# Changing an antibody around an arginine in an AsnC/Lrp domain

An arginine in a loop is the most distinctive residue of this site, which also includes neighboring loops, helices and a strand. The target is a transcription regulator AsnC/Lrp ligand binding domain-containing protein from Nitrososphaerota, and the binder is an antibody Fv. Every structure and binding effect described here is computed, not measured.

Target sequence: MRAYVEIDIESGRDVIASAEFIRQIEGVIEAHAVSDKCYIFAAVEASDFKSIYELMMRKIQVIRGVANTRILLCVDMEEN

Starting antibody: VH: QVQLQQWGAGLLKPSETLSLTCGVYGESLEYSEFSWVRQPPGKRLEWIGEISLSGKTRYHPSLKSRVTISLDMSKNQFSLNLTSVTAADTAVYFCARQHKFIASLIEPWGQGTLVTVSS VL: DIQMTQSPSFVSASVGDRVTITCRASQGIGYKVAWYQQKPGKAPKLVIYAADILHSGVPSRFSGSGSGTEFTLTISSLQPEDFATYYCQHDFGSISFGQGTKLEIK

Co-folded model of the target and the binder:
């Protein structure tokens, strides 16, 4: 199961280094610092929605400098 | 493993500058940042600020105008300068290592230095 | 500014007792809480970080729980060496500590 996450980073933090660290987390497929903004756009993958939420809350949102996280729900997802 | 040892003058007069140094000993400084924390007698711990390995600093807003934290990688040392001290700055001062990305992971700590500002 | 308020301020307990200390944050901070043990004249020692992760070398009788605004530190069977002051600490936006809970053995 794949989901996308917006990750808000506190002012004054190294957003690029934060994205590099987040990319090392198991289940994070990609993570990108967004130009001229204090946030990271990420793609995450886990077995089910509960596992994606736990990855977000226990592995990403706990990171120093992460201010907030939001799951982006896709309304047109197909499984094939 | 990492160990911290700190030194500096412990008795100051009002308006002087507090200056402390912390030596960093050991290996594996990946994801390390260095901080100063103080504890006034009988009161809670107060975070002062931090410095990254690249020299970037963050300070507690209430102290920002008076505090400077510096890093000298050639000596594996970092320092605290606090200007214009008053009796309210009397405290035990600790240096510490914190993890850059793992929140609230502050270890190890230096042995502490009691700084007394005379009245 | 996020304030951390600990309760109780003092605990008097016997060896073998279960002790629970609570920390409340003035706003939601996720799991960004640590607990420190401090003995007189010594630097603080990390006990728990990320709300519930036991630091290396800390006895398993210590545990942490909570998220958001309310967090607890529990000592399941109090030992004589656990006599100390305990501080919670947050790392959300800035760092600050609770006022401390002094644990005295009867």
């Amino acid at each position: 199961m794949r989901a996308y996450v917006e990750i808000d980073i506190e002012s004054g933090r190294d957003v690029i280094a934060s994205a590099e660290f987040i990319r090392q987390i198991e289940g994070v497929i990609e993570a990108h610092a967004v130009s001229d903004k204090c946030y990271i756009f990420a793609a995450v993958e886990a077995s089910d929605f509960k596992s994606i939420y736990e990855l977000m809350m226990r592995k990403i949102q706990v990171i120093r400098g992460v201010a907030n996280t939001r799951i982006l729900l896709c309304v047109d997802m197909e499984e094939n | 493993q990492v160990q911290l040892q700190q030194w500096g003058a412990g008795l100051l007069k009002p308006s002087e500058t507090l200056s402390l140094t912390c030596g960093v000993y050991g290996e594996s400084l990946e994801y390390s940042e260095f901080s100063w924390v103080r504890q006034p007698p009988g009161k809670r711990l107060e975070w002062i600020g931090e410095i990254s390995l690249s020299g970037k600093t963050r300070y507690h807003p209430s102290l920002k105008s008076r505090v400077t934290i510096s890093l000298d990688m050639s000596k594996n040392q970092f320092s605290l300068n606090l200007t214009s001290v008053t009796a309210a700055d009397t405290a035990v001062y600790f240096c510490a290592r914190q993890h850059k990305f793992i929140a609230s992971l502050i270890e190890p700590w230096g042995q502490g230095t009691l700084v007394t500002v005379s009245s | 500014d996020i304030q951390m308020t600990q309760s109780p301020s003092f605990v008097s307990a016997s060896v073998g007792d279960r002790v629970t200390i609570t920390c409340r944050a003035s706003q939601g901070i996720g799991y960004k809480v640590a607990w420190y043990q401090q003995k007189p004249g010594k630097a603080p020692k990390l006990v728990i970080y990320a709300a519930d992760i036991l630091h290396s070398g800390v006895p398993s009788r210590f545990s942490g729980s909570g998220s958001g605004t309310e967090f607890t530190l529990t000592i399941s069977s109090l030992q004589p060496e656990d006599f100390a002051t305990y501080y919670c600490q947050h790392d959300f936006g800035s760092i600050s500590f609770g006022q401390g809970t002094k644990l005295e053995i009867k």

Numbering is sequential along each chain. The arginine, target R64, begins in salt bridges with heavy-chain E33 and E50 and light-chain D91. Each round is compared with the best design so far, called the parent sequence.

## Round 1

Problem: What does light-chain D52->K/G93->R do in CDR-L2 and CDR-L3?

Solution: The pair is computed to be unfavorable. Light-chain D52 forms a salt bridge with target R58, whereas lysine puts a like charge beside it, a plausible cost. Light-chain R93 keeps the backbone hydrogen bond to target E10 and adds packing there, but light-chain Y31 loses contact with target R58.

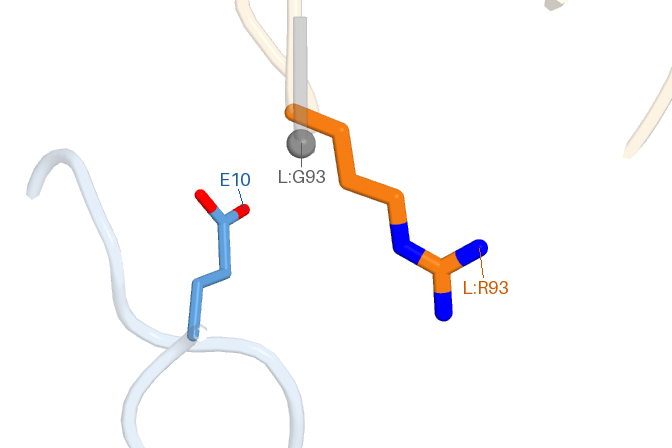
Light-chain G93->R near target E10, with the old side chain gray, the new one orange and target residues blue. Throughout, dashed lines are the polar contacts of just the one model drawn; the text goes by what most predictions agree on, which may be fewer bonds.

## Round 2

Problem: How does heavy-chain E50->D/F101->W fare in CDR-H2 and CDR-H3?

Solution: By the model, this design is far less likely to bind. The shorter acid loses the salt bridges to target R13 and R64. Tryptophan still lies against target A17, S18 and F21 but gives up phenylalanine's contact with I63. Either loss could be responsible.

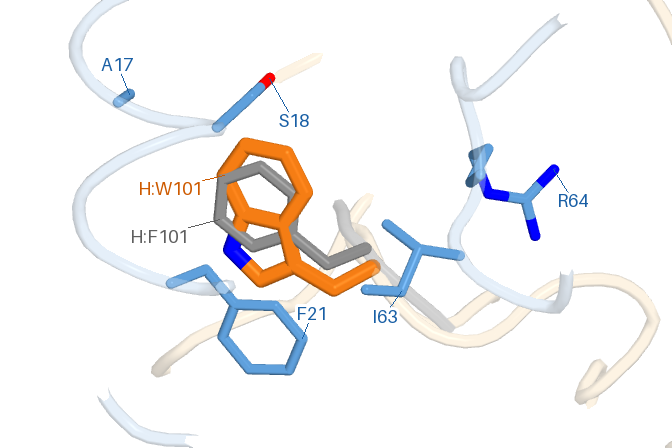
Heavy-chain F101->W with target A17, S18, F21, I63 and R64.

## Round 3

Problem: What follows from heavy-chain R58->Y in CDR-H2?

Solution: The change is computed to be about neutral and is not kept. Tyrosine removes a positive charge near target R13 and R64 and hydrogen-bonds to the backbone of target S11. These contacts do not explain why nothing is gained.

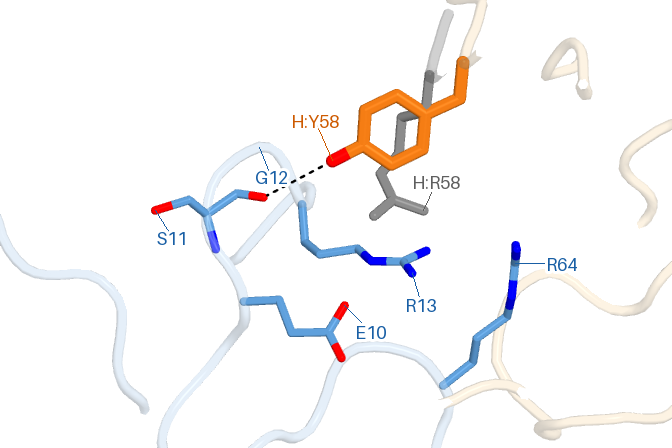
Heavy-chain R58->Y with target S11, R13 and R64.

## Round 4

Problem: What happens with heavy-chain Q98->N/light-chain G30->Y, in CDR-H3 and CDR-L1?

Solution: The pair is computed to be favorable and enters the parent sequence. Heavy-chain position 98 only grazes target R64, before and after. Where glycine has no lasting contact, tyrosine rests against target M57 and Q61 and hydrogen-bonds to N68. Light-chain K32 also gains a bond to the target Q61 backbone. The added surface may explain the gain, though neither change is tested alone.

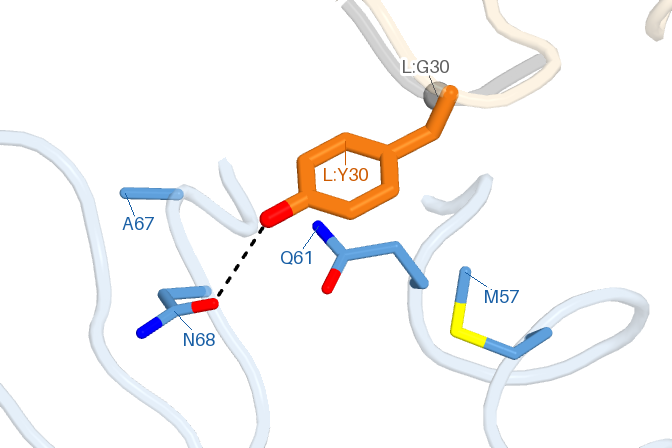
Light-chain G30->Y with target M57, Q61 and N68.

## Round 5

Problem: What does heavy-chain K100->A/light-chain F92->R do in the two CDR3 loops?

Solution: The design is about as likely to bind as the parent sequence, by the model, and is set aside. Alanine loses lysine's salt bridge to target D14, and arginine only brushes target A67, where phenylalanine packs. Neither contact appears essential.

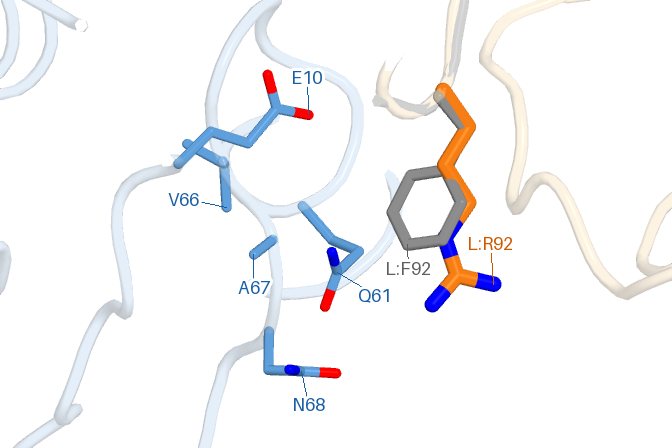
Light-chain F92->R with target E10, A67 and N68.

## Round 6

Problem: How does heavy-chain A103->K fare in CDR-H3?

Solution: It is computed to be strongly unfavorable. Alanine sits against target R64, and lysine touches both V62 and R64. Meanwhile, light-chain Y30 loses its hydrogen bond to target N68, and light-chain K32 its bond to the I63 backbone. A long side chain here may crowd the target loop.

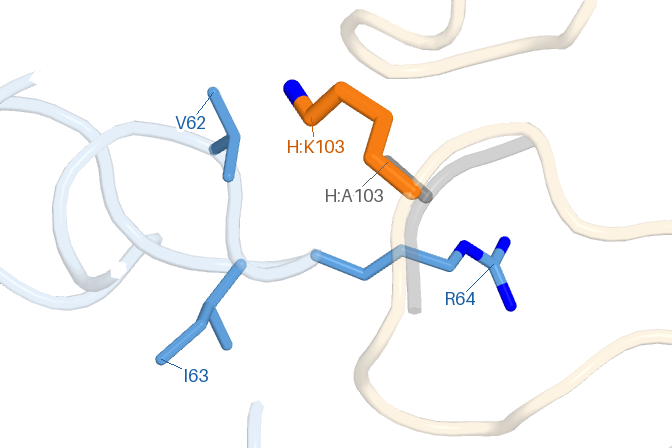
Heavy-chain A103->K with target V62, I63 and R64.

## Round 7

Problem: What does heavy-chain R58->N do in CDR-H2?

Solution: The computed effect is roughly neutral, so the parent sequence stays. Asparagine sheds both the packing against target R13 and the like charge near R13 and R64. Together with round 3, this suggests a tolerant position.

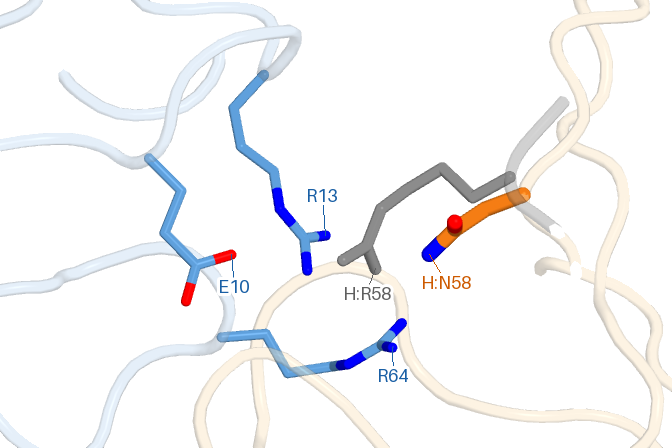
Heavy-chain R58->N with target R13 and R64.

## Round 8

Problem: What follows from heavy-chain K100->L/A103->Y in CDR-H3?

Solution: The model makes this design less likely to bind. Leucine gives up the salt bridge to target D14, and tyrosine merely skims target V62 and R64, losing alanine's snug contact with R64. Since round 5 tolerates losing that bridge, bulk at heavy-chain position 103 is the likelier cause.

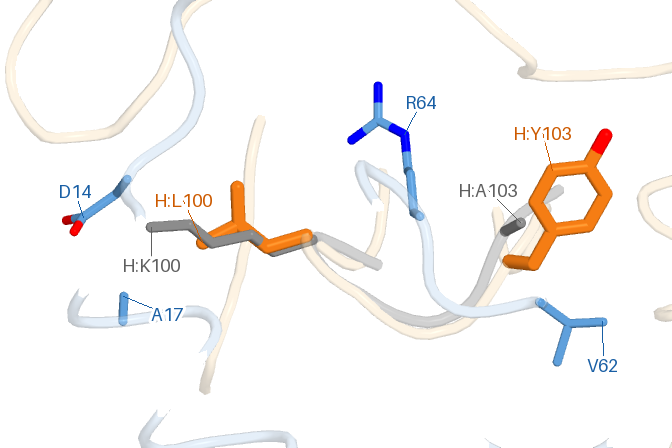
Heavy-chain K100->L/A103->Y with target D14, V62 and R64.

## Round 9

Problem: What happens with heavy-chain F101->I/light-chain D91->Q in the CDR3 loops?

Solution: Together they are computed to be unfavorable. Isoleucine retains phenylalanine's contacts with target A17, S18, F21, I63 and R64. Glutamine still lies against R64 but, being neutral, cannot form a salt bridge. The missing charge is a reasonable suspect, although light-chain hydrogen bonds to target N68 and I63 also disappear.

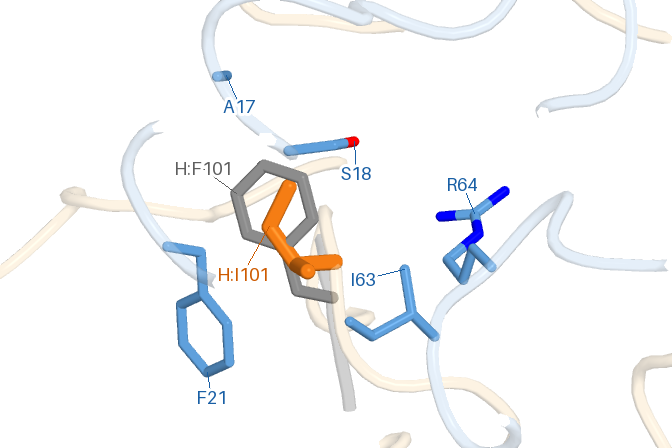
Heavy-chain F101->I with target A17, S18, F21, I63 and R64.

## Round 10

Problem: How does heavy-chain K100->N/light-chain Y31->E fare in CDR-H3 and CDR-L1?

Solution: This variant is less likely to bind, by the model. Asparagine drops the salt bridge to target D14. Glutamate loses tyrosine's packing against target M57 and R58 and forms no salt bridge with that arginine, despite its opposite charge. The lost packing may be the cost.

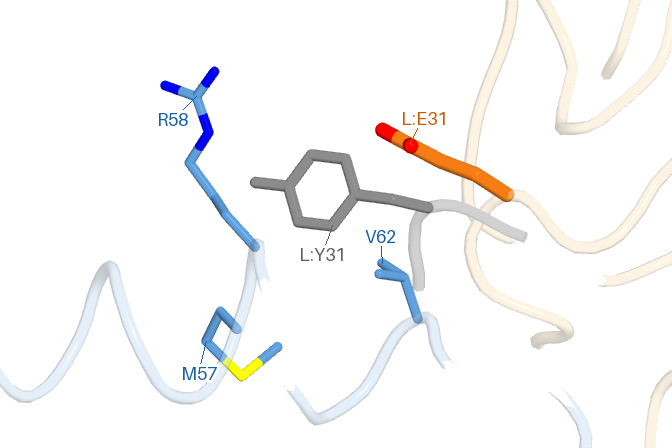
Light-chain Y31->E with target M57, R58 and V62.

## Round 11

Problem: What does heavy-chain Y31->G/F101->D do in CDR-H1 and CDR-H3?

Solution: The combination is computed to be strongly unfavorable. Glycine abandons tyrosine's contact with target F21 and its hydrogen bond to Q24. Aspartate keeps F21 and the backbone bond to target R64 but loses A17, S18 and I63. A small, charged group probably suits this largely nonpolar patch poorly, though both changes strip away contacts.

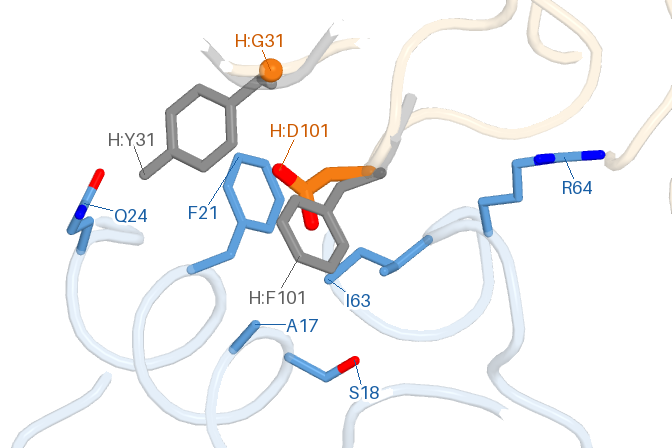
Heavy-chain Y31->G/F101->D with target A17, S18, F21, Q24 and I63.

## Round 12

Problem: What follows from light-chain Y31->R in CDR-L1?

Solution: By the model, the design is more likely to bind, and it becomes the parent sequence. Arginine keeps the contact with target M57 but trades packing on target R58 for a nearby like charge, which hardly explains a gain. The benefit may be indirect. Heavy-chain A103 gains a backbone-to-backbone bond with target V62, and light-chain Y30 leaves target M57 and bonds to the T69 backbone. Heavy-chain K100 also loses its bridge to target D14.

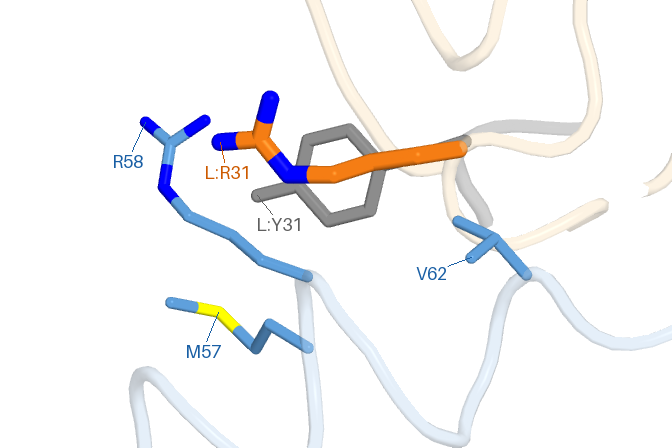
Light-chain Y31->R with target M57, R58 and V62.

## Round 13

Problem: What happens with light-chain Y30->G/S94->T in CDR-L1 and CDR-L3?

Solution: The computed result is unfavorable. Glycine removes the packing on target Q61 and the hydrogen bonds to N68 and the T69 backbone. Neither residue at light-chain position 94 holds a contact with the target, so losing the tyrosine is the likelier cause, in line with round 4.

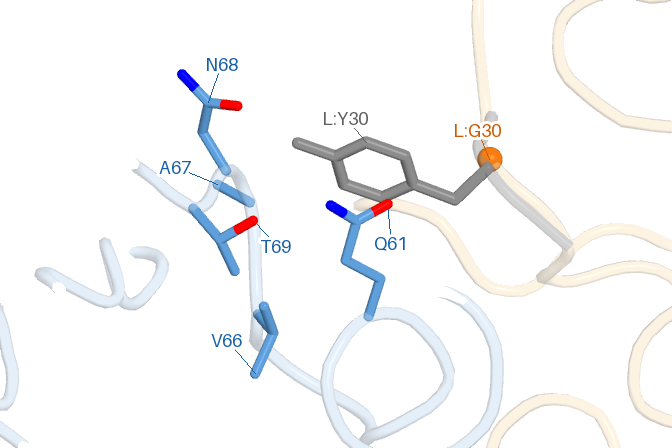
Light-chain Y30->G with target Q61, N68 and T69.

## Round 14

Problem: How does heavy-chain A103->Y/light-chain F92->Y fare in the CDR3 loops?

Solution: The model rates it far less likely to bind. Light-chain Y92 keeps the contact with target A67 and adds a hydrogen bond to its backbone. Heavy-chain Y103 presses against target V62 and R64 but loses the backbone bond to V62. As in rounds 6 and 8, a larger residue there accompanies a setback, suggesting limited room.

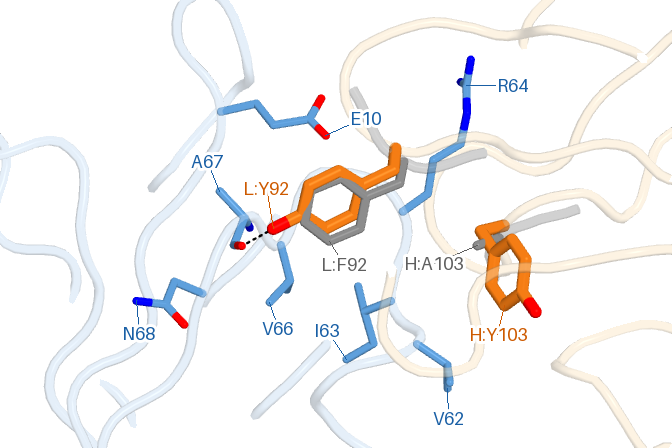
Heavy-chain A103->Y/light-chain F92->Y with target V62, R64 and A67.

## Round 15

Problem: What does heavy-chain Y31->N do in CDR-H1?

Solution: It is computed to make little difference and is not carried forward. Asparagine hardly reaches target F21 and loses the hydrogen bond to Q24. Those contacts seem dispensable, which points toward heavy-chain F101->D in round 11, although glycine could carry its own cost.

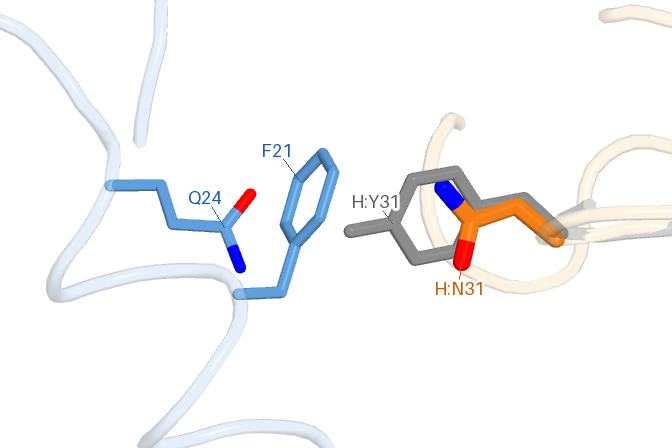
Heavy-chain Y31->N with target F21 and Q24.

## Round 16

Problem: What follows from heavy-chain E50->R/K100->S in CDR-H2 and CDR-H3?

Solution: The pair is computed to be strongly unfavorable. Arginine replaces a salt bridge to target R64 with a like charge near R13 and R64. Serine gains a backbone hydrogen bond to R64, where lysine makes only glancing contact. As in round 2, losing the glutamate's bridge is a plausible cause, though it is never tested alone.

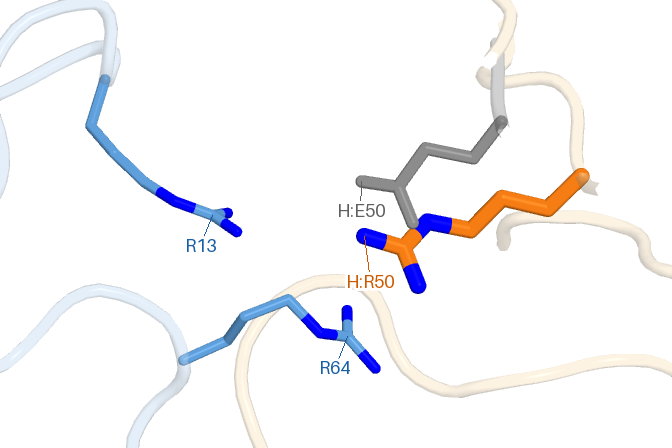
Heavy-chain E50->R with target R13 and R64.

## Round 17

Problem: How does light-chain Y30->R fare in CDR-L1?

Solution: The change leaves the design less likely to bind, by the model. Arginine preserves the contacts with target Q61 and N68, but bonds to the backbone of A67 instead of T69, and light-chain F92 loses its packing on A67. A rigid ring may fit this spot better than a flexible, charged chain.

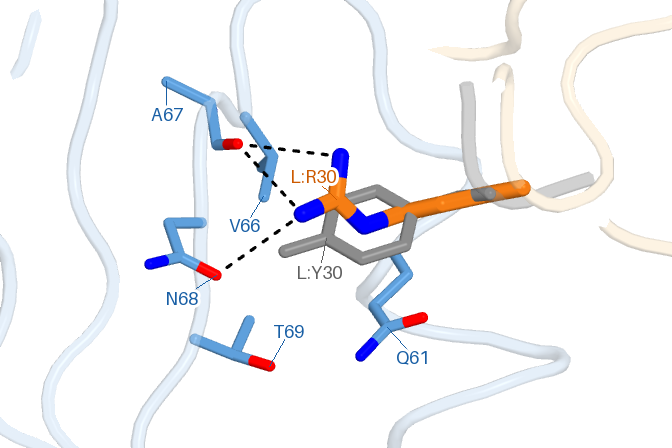
Light-chain Y30->R with target Q61, A67, N68 and T69.

## Round 18

Problem: What happens with light-chain R31->P/K32->R in CDR-L1?

Solution: This pair is computed to be unfavorable. Proline largely loses target M57 and may constrain the antibody loop. Light-chain R32 keeps lysine's contact with target V62 and its bonds to the I63 and V66 backbones, adding a bond to Q61 and packing on I63. Light-chain F92, however, loses target A67. The effects of the two changes cannot be separated.

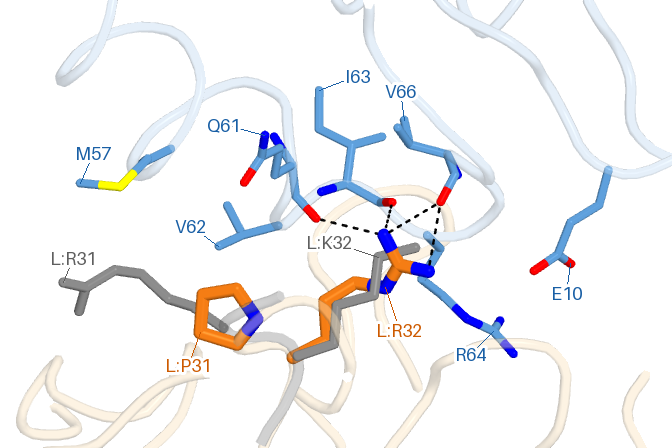
Light-chain R31->P/K32->R with target M57, Q61, V62, I63 and V66.

## What the target wants from a binder

The best design comes from round 12 and carries heavy-chain Q98->N and light-chain G30->Y/Y31->R. By the model, it is far more likely to bind than the starting antibody, and its predicted interface is confident.

Final antibody: VH: QVQLQQWGAGLLKPSETLSLTCGVYGESLEYSEFSWVRQPPGKRLEWIGEISLSGKTRYHPSLKSRVTISLDMSKNQFSLNLTSVTAADTAVYFCARNHKFIASLIEPWGQGTLVTVSS VL: DIQMTQSPSFVSASVGDRVTITCRASQGIYRKVAWYQQKPGKAPKLVIYAADILHSGVPSRFSGSGSGTEFTLTISSLQPEDFATYYCQHDFGSISFGQGTKLEIK

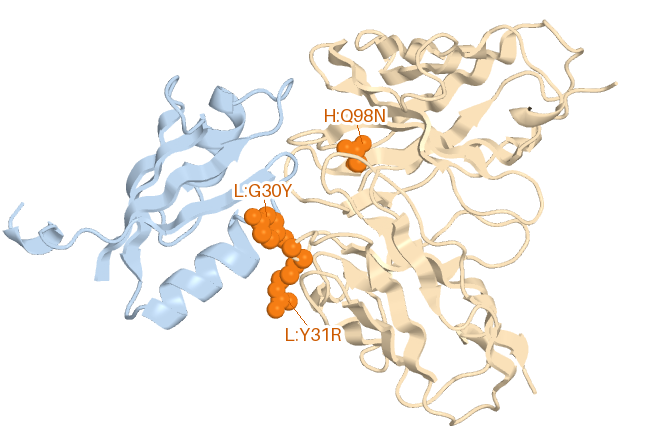
The final complex, with the target pale blue, the binder pale orange and side chains that differ from the start as orange spheres.

The predictions favor acids around target R64, supplied by heavy-chain E33 and E50 and light-chain D91, and another at light-chain D52 facing target R58. They favor a hydrophobic residue at heavy-chain 101, best seen with phenylalanine, against target A17, S18 and F21. In the light chain, they favor Y30 reaching target Q61, N68 and T69, and R31 against M57, while K32 bonds to the target loop's backbone. Heavy-chain 103 does best as a small alanine.

Heavy-chain positions 31 and 58 tolerate the polar replacements tried. The predictions argue against enlarging heavy-chain 103 and, with less certainty because those changes come in pairs, against putting a charge at heavy-chain 101 or shortening, neutralizing or reversing the acids that face the target's arginines.